Engineer: The target is a DUF3347 domain-containing protein from Flavobacterium.

Target sequence: MKFLYTLSFSILSLTLTAQTTEDNSSKKAVEESTYEKDFEQLKELHIAYENSEDRVKHLKLMDDFYDKIKELRKMRDAIGNDVNATLEWIKNNLDKTQFTSYEEAKKEWDNIQTVGMTSFMKNQEYFNFMQKCLLKYGPDILRKVMEEAIPNPYTDF

Starting minibinder: MRREYRRLIVRIIDLKQLISYKQKQFAKAADSGGPSDDDVDEFIAAEAIIDAAIEELERELEEADEAEDDDDDDDD

Folding the sequences together gives this model.
Amino acid sequence: MKFLYTLSFSILSLTLTAQTTEDNSSKKAVEESTYEKDFEQLKELHIAYENSEDRVKHLKLMDDFYDKIKELRKMRDAIGNDVNATLEWIKNNLDKTQFTSYEEAKKEWDNIQTVGMTSFMKNQEYFNFMQKCLLKYGPDILRKVMEEAIPNPYTDF
Amino acid sequence: MRREYRRLIVRIIDLKQLISYKQKQFAKAADSGGPSDDDVDEFIAAEAIIDAAIEELERELEEADEAEDDDDDDDD
């Protein structure tokens, strides 16, 4: 029962020694200050990333590619989020797309990968900080950042 | 509804891109004398957390599918 005897700074319980005000309050204040600061920094980097020139180009190319998949719902039902299965689905379902051949789709896909890598490499500050936040706070911080960065339905967007 | 769907897919693609890039960084480091043990441990932990985030987004997509797709898979 060492935690019950510890009124020190290392309290992990929410009983009396979780009420060790300096350690618990100090830890919570530091973590909340650090969390809030990291959250705002991640959000600023995320917004800057999404508005960066190579990212906008990358997203445009992806939108154009997916717009050529007329039956996008059927592709989603078949492959879910397995992005690597995209070209194989197109190969077997070419009549459900606007691509004239598998080779056309593959060429566009390869170009998207090239532009995406360029965008990714130019935004290493964002991705490195995102990885640090995920390690420090878990995946929930990223979900919350993306939700706050998504336009409000009532904005002029 | 279609735009919300694309937004989830874009989030998943971003996370998969990060994993793929980190794997390529490790291959490059191996050619240049290798990553440190601490770098390897950090990458493994990061990959696990990123995979968990992907799995959470995948579960959200599947829950949306099950809610919409009630009559196609059960009755057909």

Analyst: Every structure and outcome here is computed by a model, and none is measured.

Engineer: What verdict would you give D14Q with K16S for binding the target?

Analyst: Strongly unfavourable; predicted binding falls far. In the parent, the binder's Asp14 forms a salt bridge with the target's Arg55, though close to the like-charged Glu50, and the binder's Lys16 hydrogen-bonds to the backbone of the target's Asn81. Both edits remove a charge, but the variant cannot be placed reliably, so the cause stays open.

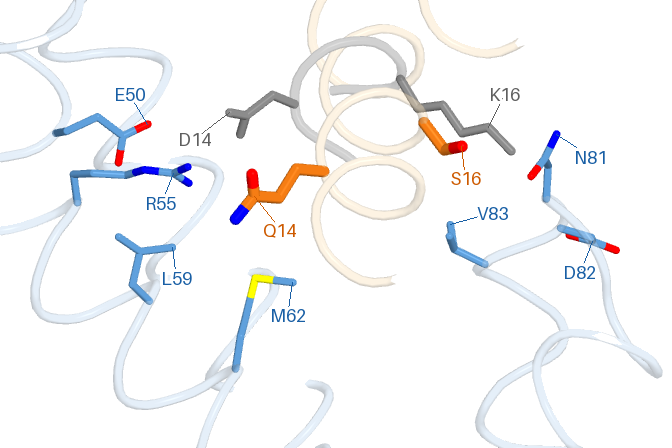
D14Q and K16S with the target's Glu50, Arg55 and Asn81; close-ups show old side chains gray, new ones orange and target residues blue. Each close-up shows one of several predicted models, with close polar atoms joined by dashes; the text goes by what most predictions agree on, which may be fewer bonds.

Engineer: Say whether R6V hurts or helps binding.

Analyst: It helps greatly in the prediction, and this variant becomes the parent. Position 6, on the binder's first helix, trades a salt bridge with the target's Asp67 for packing against Met62, Asp63 and Tyr66. The pose shifts, and the binder's Arg11 gains a hydrogen bond to the target's His46. A compact, nonpolar side chain probably suits the methionine and aromatic ring better than a long, charged one.

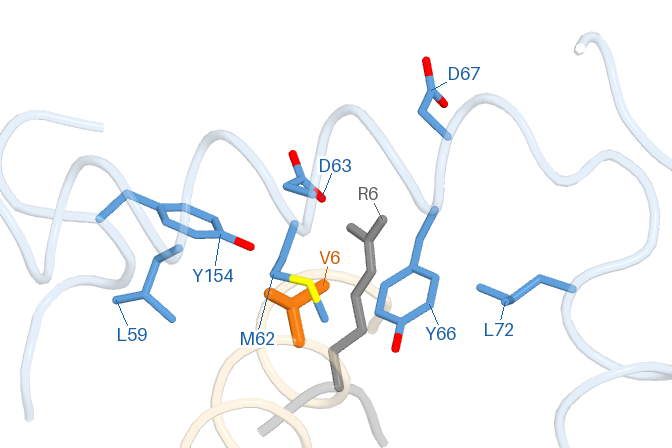
R6V with the target's Met62, Asp63, Tyr66 and Asp67.

Engineer: Would R2M make this binder worse or better?

Analyst: Neither, as modelled. The binder's Arg2 pairs with the target's Asp67, while methionine lies against Tyr66 and Leu72 instead. Elsewhere, the binder's Ile49 loses the target's Leu135 and Pro139. Gains and losses may cancel, and the parent stays.

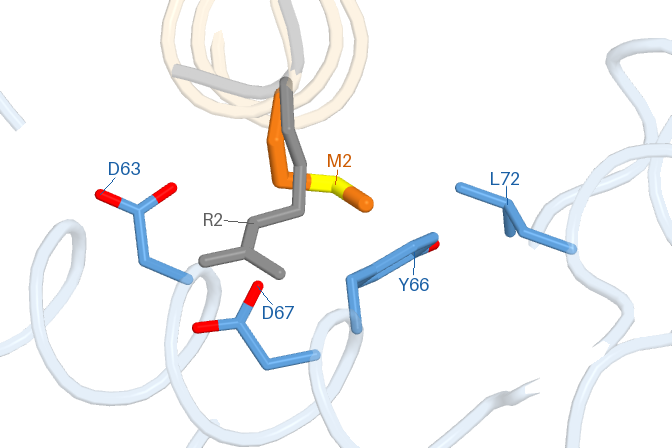
R2M with the target's Tyr66, Asp67 and Leu72.

Engineer: How do you judge L18V together with E58R?

Analyst: Very unfavourable; expected binding drops sharply. The parent's Leu18 rests on the target's Phe120 and Phe127, and its Glu58, on the second helix, hydrogen-bonds to the target's Asn81. Shortening one and reversing the other's charge could each do harm, but no dependable pose emerges to tell us.

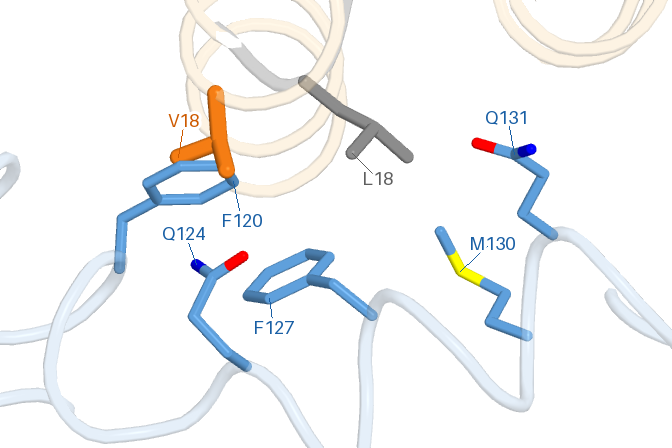
L18V, laid onto the parent's pose, with the target's Phe120 and Phe127.

Engineer: Do V10E and E42V hurt or help?

Analyst: They hurt predicted binding badly. The binder's Val10 sits against the target's Arg55, His58, Leu59 and Met62. Glutamate gains a salt bridge with Arg55 but stays beside Leu59 and Met62, where a charge may be costly. Binder position 42 had no stable contact, and valine only grazes the target's Gln131 and Leu135. The pose moves, and the binder's Gln17 comes off the target's Phe120.

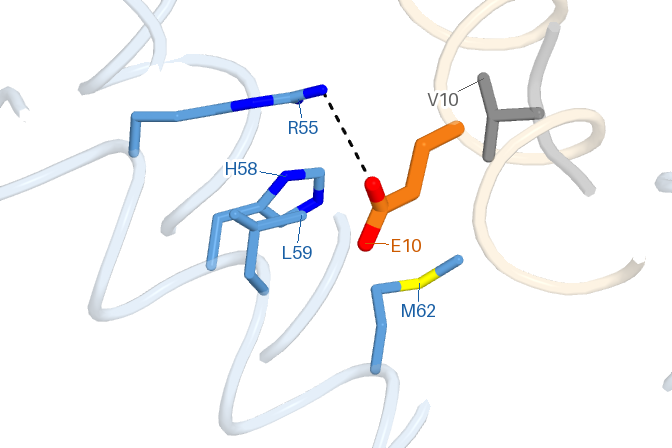
V10E with the target's Arg55, His58, Leu59 and Met62.

Engineer: Would V10A with Y21L leave it worse or better?

Analyst: Better, by prediction, and this is the new parent. The binder's Ala10 keeps only the target's Met62, which the binder's Ile9 now also reaches. The binder's Leu21 keeps the target's Phe120 but lacks the tyrosine's contact with Met121. Smaller side chains may let the first helix settle more comfortably, though neither edit can be credited alone.

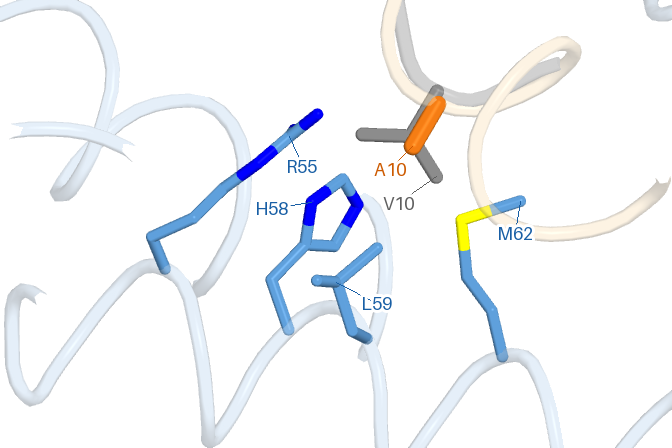
V10A, with the old binder laid onto the new pose, beside the target's Arg55, Leu59 and Met62.

Engineer: What is your verdict on D14Y?

Analyst: Strongly unfavourable; computed binding plunges, and no reliable pose remains. The binder's Asp14 hydrogen-bonds to the target's Tyr49, lies against Phe127 and pairs with Arg55. A tyrosine ring is probably too bulky for that space.

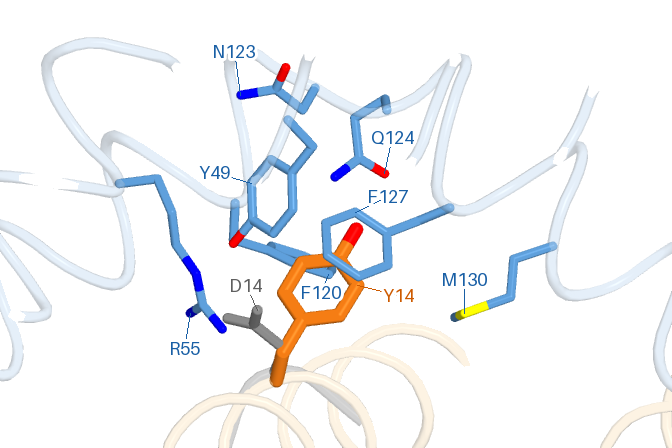
D14Y, laid onto the parent's pose, with the target's Tyr49, Arg55 and Phe127.

Engineer: Does A52E hurt or help?

Analyst: Neither, in the prediction. Ala52, on the binder's second helix, only brushes the target's Pro139. The longer glutamate rests against it, but that apparently adds little, so the parent keeps alanine.

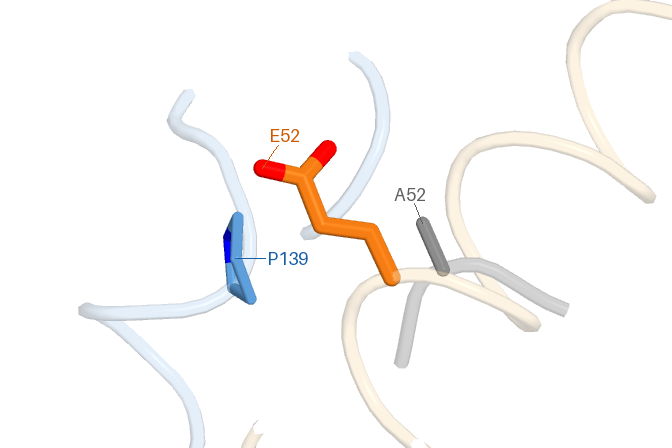
A52E with the target's Pro139.

Engineer: Would K16V with I50L make it worse or better?

Analyst: Worse, as modelled. Binder position 16 goes from grazing the target's Asn81 to grazing its Leu7. Position 50 gives up packing on the target's Gln131 for a faint touch on Leu134. The pose shifts, and the binder's Arg11 loses its hydrogen bond to the target's His46. Those losses may explain the decline.

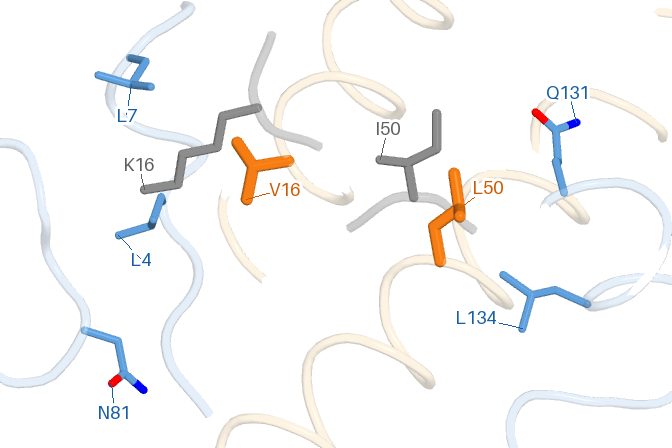
K16V and I50L with the target's Leu7, Asn81, Gln131 and Leu134.

Engineer: How would you rate L18F?

Analyst: Neutral; predicted binding is flat. The binder's Leu18 touches the target's Phe120, and phenylalanine extends to Phe127, Met130 and Gln131. This largely hydrophobic patch seems to have room for a ring, but the wider contact brings no clear benefit, and leucine stays.

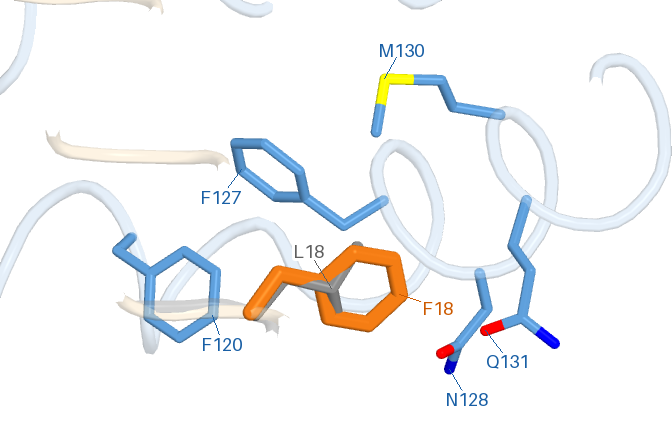
L18F with the target's Phe120, Phe127, Met130 and Gln131.

Engineer: Say whether Y5M with A46T hurts or helps.

Analyst: It helps predicted binding, and both edits pass into the parent. The binder's Met5 keeps the tyrosine's contacts with the target's Tyr66 and Arg76 and adds Leu72, perhaps because a flexible chain fits more closely. The binder's Thr46 lies on the target's Gln131, as alanine did. Salt bridges also appear from the binder's Arg7 and Glu56 to the target's Asp156 and Arg143, respectively. Which edit matters more is unresolved.

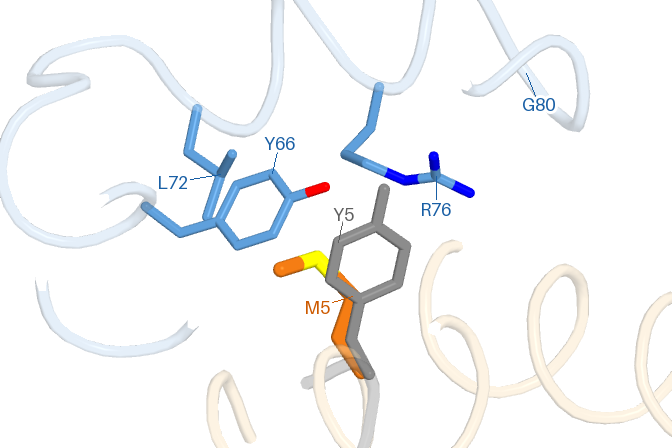
Y5M with the target's Tyr66, Leu72 and Arg76.

Engineer: Is the binder worse or better with R3L and E68Y?

Analyst: Neither is expected, so the parent stands. The binder's Arg3 touches the target's Phe157, whereas leucine finds no lasting partner. Binder position 68 swaps a backbone hydrogen bond with the target's Arg73 for packing against it. These contacts look peripheral.

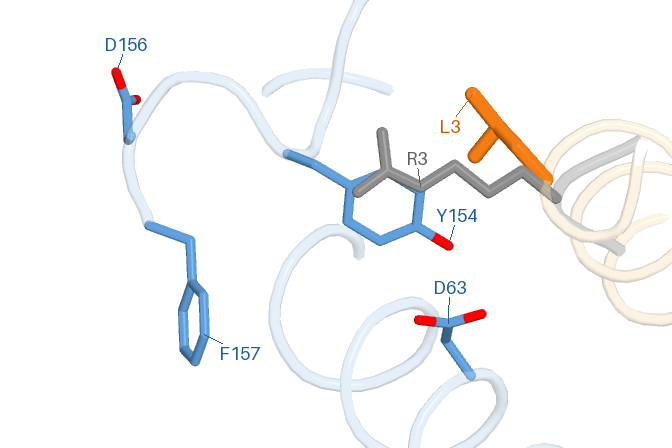
R3L with the target's Asp156 and Phe157.

Engineer: What verdict do D14S and Q17M get?

Analyst: Neutral; modelled binding holds level, and neither is kept. The binder's Ser14 retains the target's Phe127 but loses Tyr49 and the Arg55 salt bridge. The binder's Met17 adds the target's Gly116 to the glutamine's contacts with Met117 and Phe120. Either methionine compensates, or small size matters more than charge at position 14.

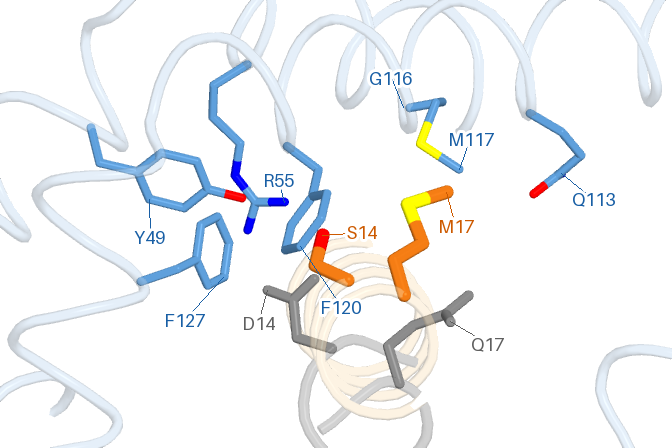
D14S and Q17M with the target's Tyr49, Arg55, Met117, Phe120 and Phe127.

Engineer: Do L15Y and D71V hurt or help?

Analyst: Neither, by prediction. The binder's Leu15 meets the target's Met130, and tyrosine also reaches Phe127 and Leu142. In the binder's tail, Asp71 has no consistent partner, and valine just skims the target's Arg73. Extra hydrophobic contact again earns no clear gain, and the parent is unchanged.

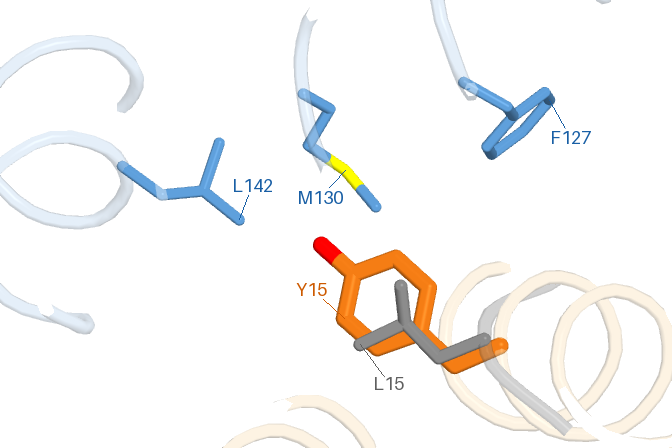
L15Y with the target's Phe127, Met130 and Leu142.

Engineer: Would L21I with E56I be worse or better?

Analyst: Neither, as computed, so both are left out. At binder position 21, isoleucine sits on the target's Phe120 just as leucine does. The binder's Glu56 pairs with the target's Arg143 but lies near the like-charged Asp140; isoleucine packs against both and Pro139. Removing an attraction and a repulsion together may be an even trade.

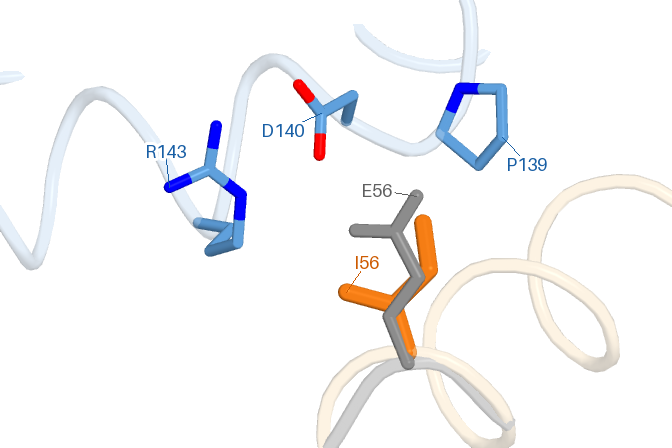
E56I with the target's Pro139, Asp140 and Arg143.

Engineer: How do you rate I13L with E68A?

Analyst: Neutral; predicted binding barely moves, and the parent stays. The binder's Ile13 grazes the target's Gln113, and leucine adds only light touches on Met62 and Val83. Binder position 68 loses its backbone hydrogen bond with the target's Arg73, which appears dispensable.

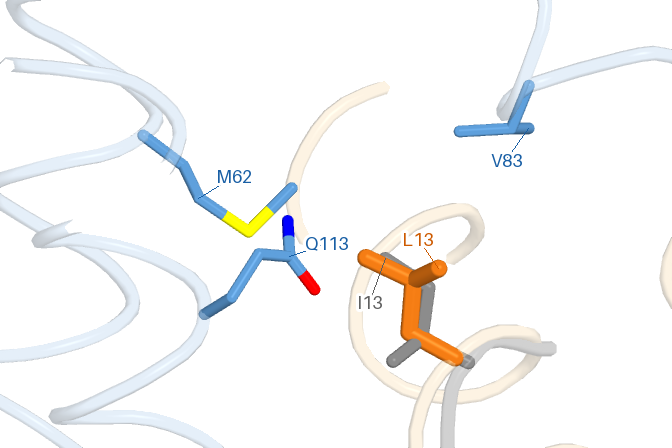
I13L with the target's Met62, Val83 and Gln113.

Engineer: Say whether A10E with L21Y hurts or helps.

Analyst: It hurts heavily in the prediction. The binder's Glu10 presses on the target's Leu59 and Met62 with no salt bridge, where alanine met only Met62. The binder's Tyr21 regains the target's Met121 alongside Phe120, while the binder's Arg2 and Arg3 lose contacts. Both variants with Glu10 fare badly, suggesting a poorly tolerated charge, though each carries a second edit.

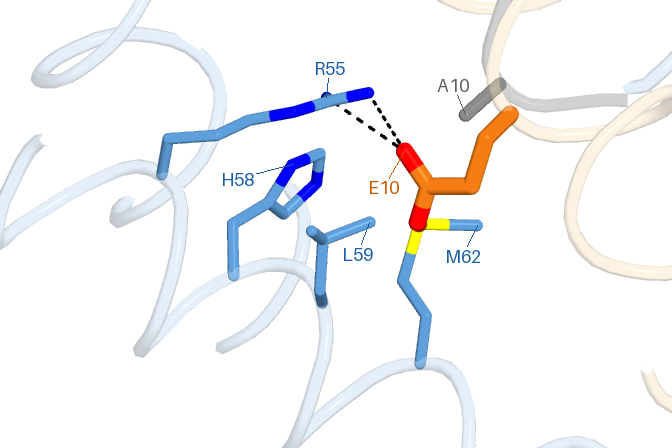
A10E with the target's Leu59 and Met62.

Engineer: Would D14E with L21W make it worse or better?

Analyst: Worse, as modelled. The binder's Glu14 keeps the aspartate's contacts with the target's Tyr49, Arg55 and Phe127, and its Trp21 adds the target's Met121 to Phe120. Those contacts don't explain the drop. Added bulk may nudge the binder, since its Glu56 loses the salt bridge to the target's Arg143.

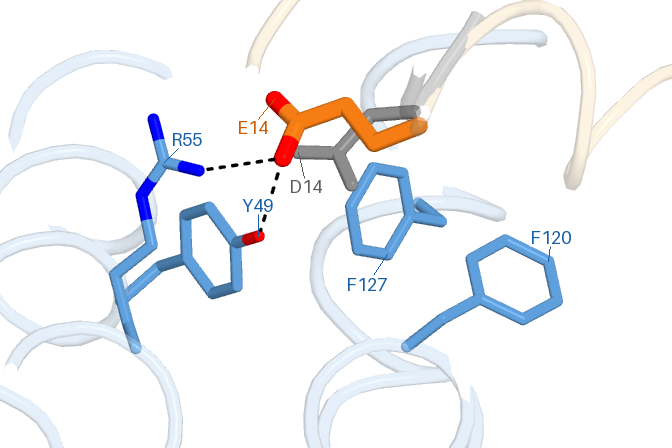
D14E with the target's Tyr49, Arg55 and Phe127.

Engineer: What verdict would you give R3F with D65E?

Analyst: Neutral; expected binding is flat. Binder position 3 moves from the target's Phe157 to Pro153 and Tyr154. The binder's Glu65 preserves the aspartate's salt bridge with the target's Arg76 and adds a backbone hydrogen bond with Arg73. The binder's Arg7 loses the target's Asp156, perhaps offsetting any gain, and neither edit is kept.

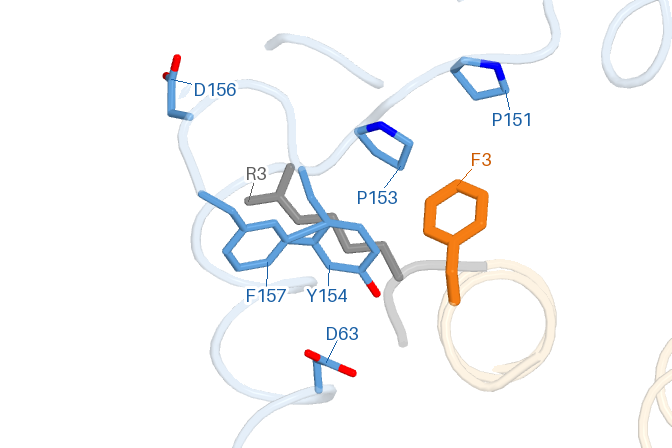
R3F with the target's Pro153, Tyr154 and Phe157.

Engineer: Which design comes out best overall?

Analyst: The one carrying Y5M, R6V, V10A, Y21L and A46T. Its interface is modelled with confidence, and it is predicted to bind far better than the start.

Final sequence: MRREMVRLIARIIDLKQLISLKQKQFAKAADSGGPSDDDVDEFIATEAIIDAAIEELERELEEADEAEDDDDDDDD

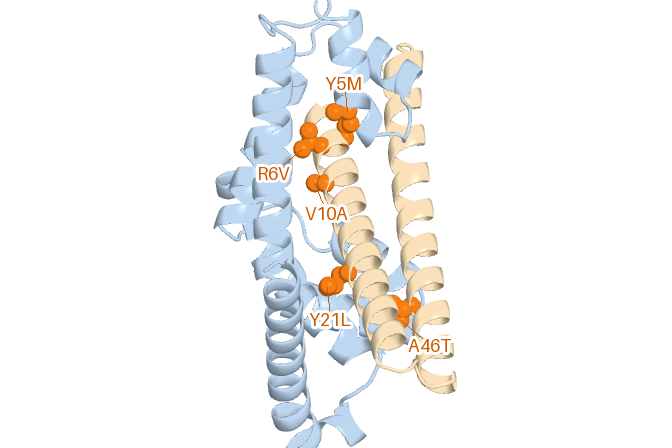
The final complex, target pale blue and binder pale orange, with side chains that differ from the start as orange spheres.

Engineer: What does this target want from a binder?

Analyst: The predictions favor modestly sized nonpolar side chains along the first helix. The clearest case is the binder's Val6, against the target's Met62 and Tyr66. The binder's Met5 and Ala10 suit the same region, though each arrived with another edit. Around the target's Phe120, leucine or phenylalanine serves at binder position 18, and leucine or isoleucine at 21.

Binder position 14 appears to need a small polar residue, with aspartate engaging the target's Tyr49 and Arg55. The second helix adds packing from the binder's Thr46 and Ile49 along the target's Gln131, Leu134 and Leu135, plus a salt bridge from the binder's Asp65 to the target's Arg76.

The predictions argue against tyrosine at binder position 14 and, less firmly because the edits were paired, against other longer residues there, glutamate at 10 and large rings at 21. They favor fit over sheer contact, since extra packing at 15, 18 and 52 brings no clear gain.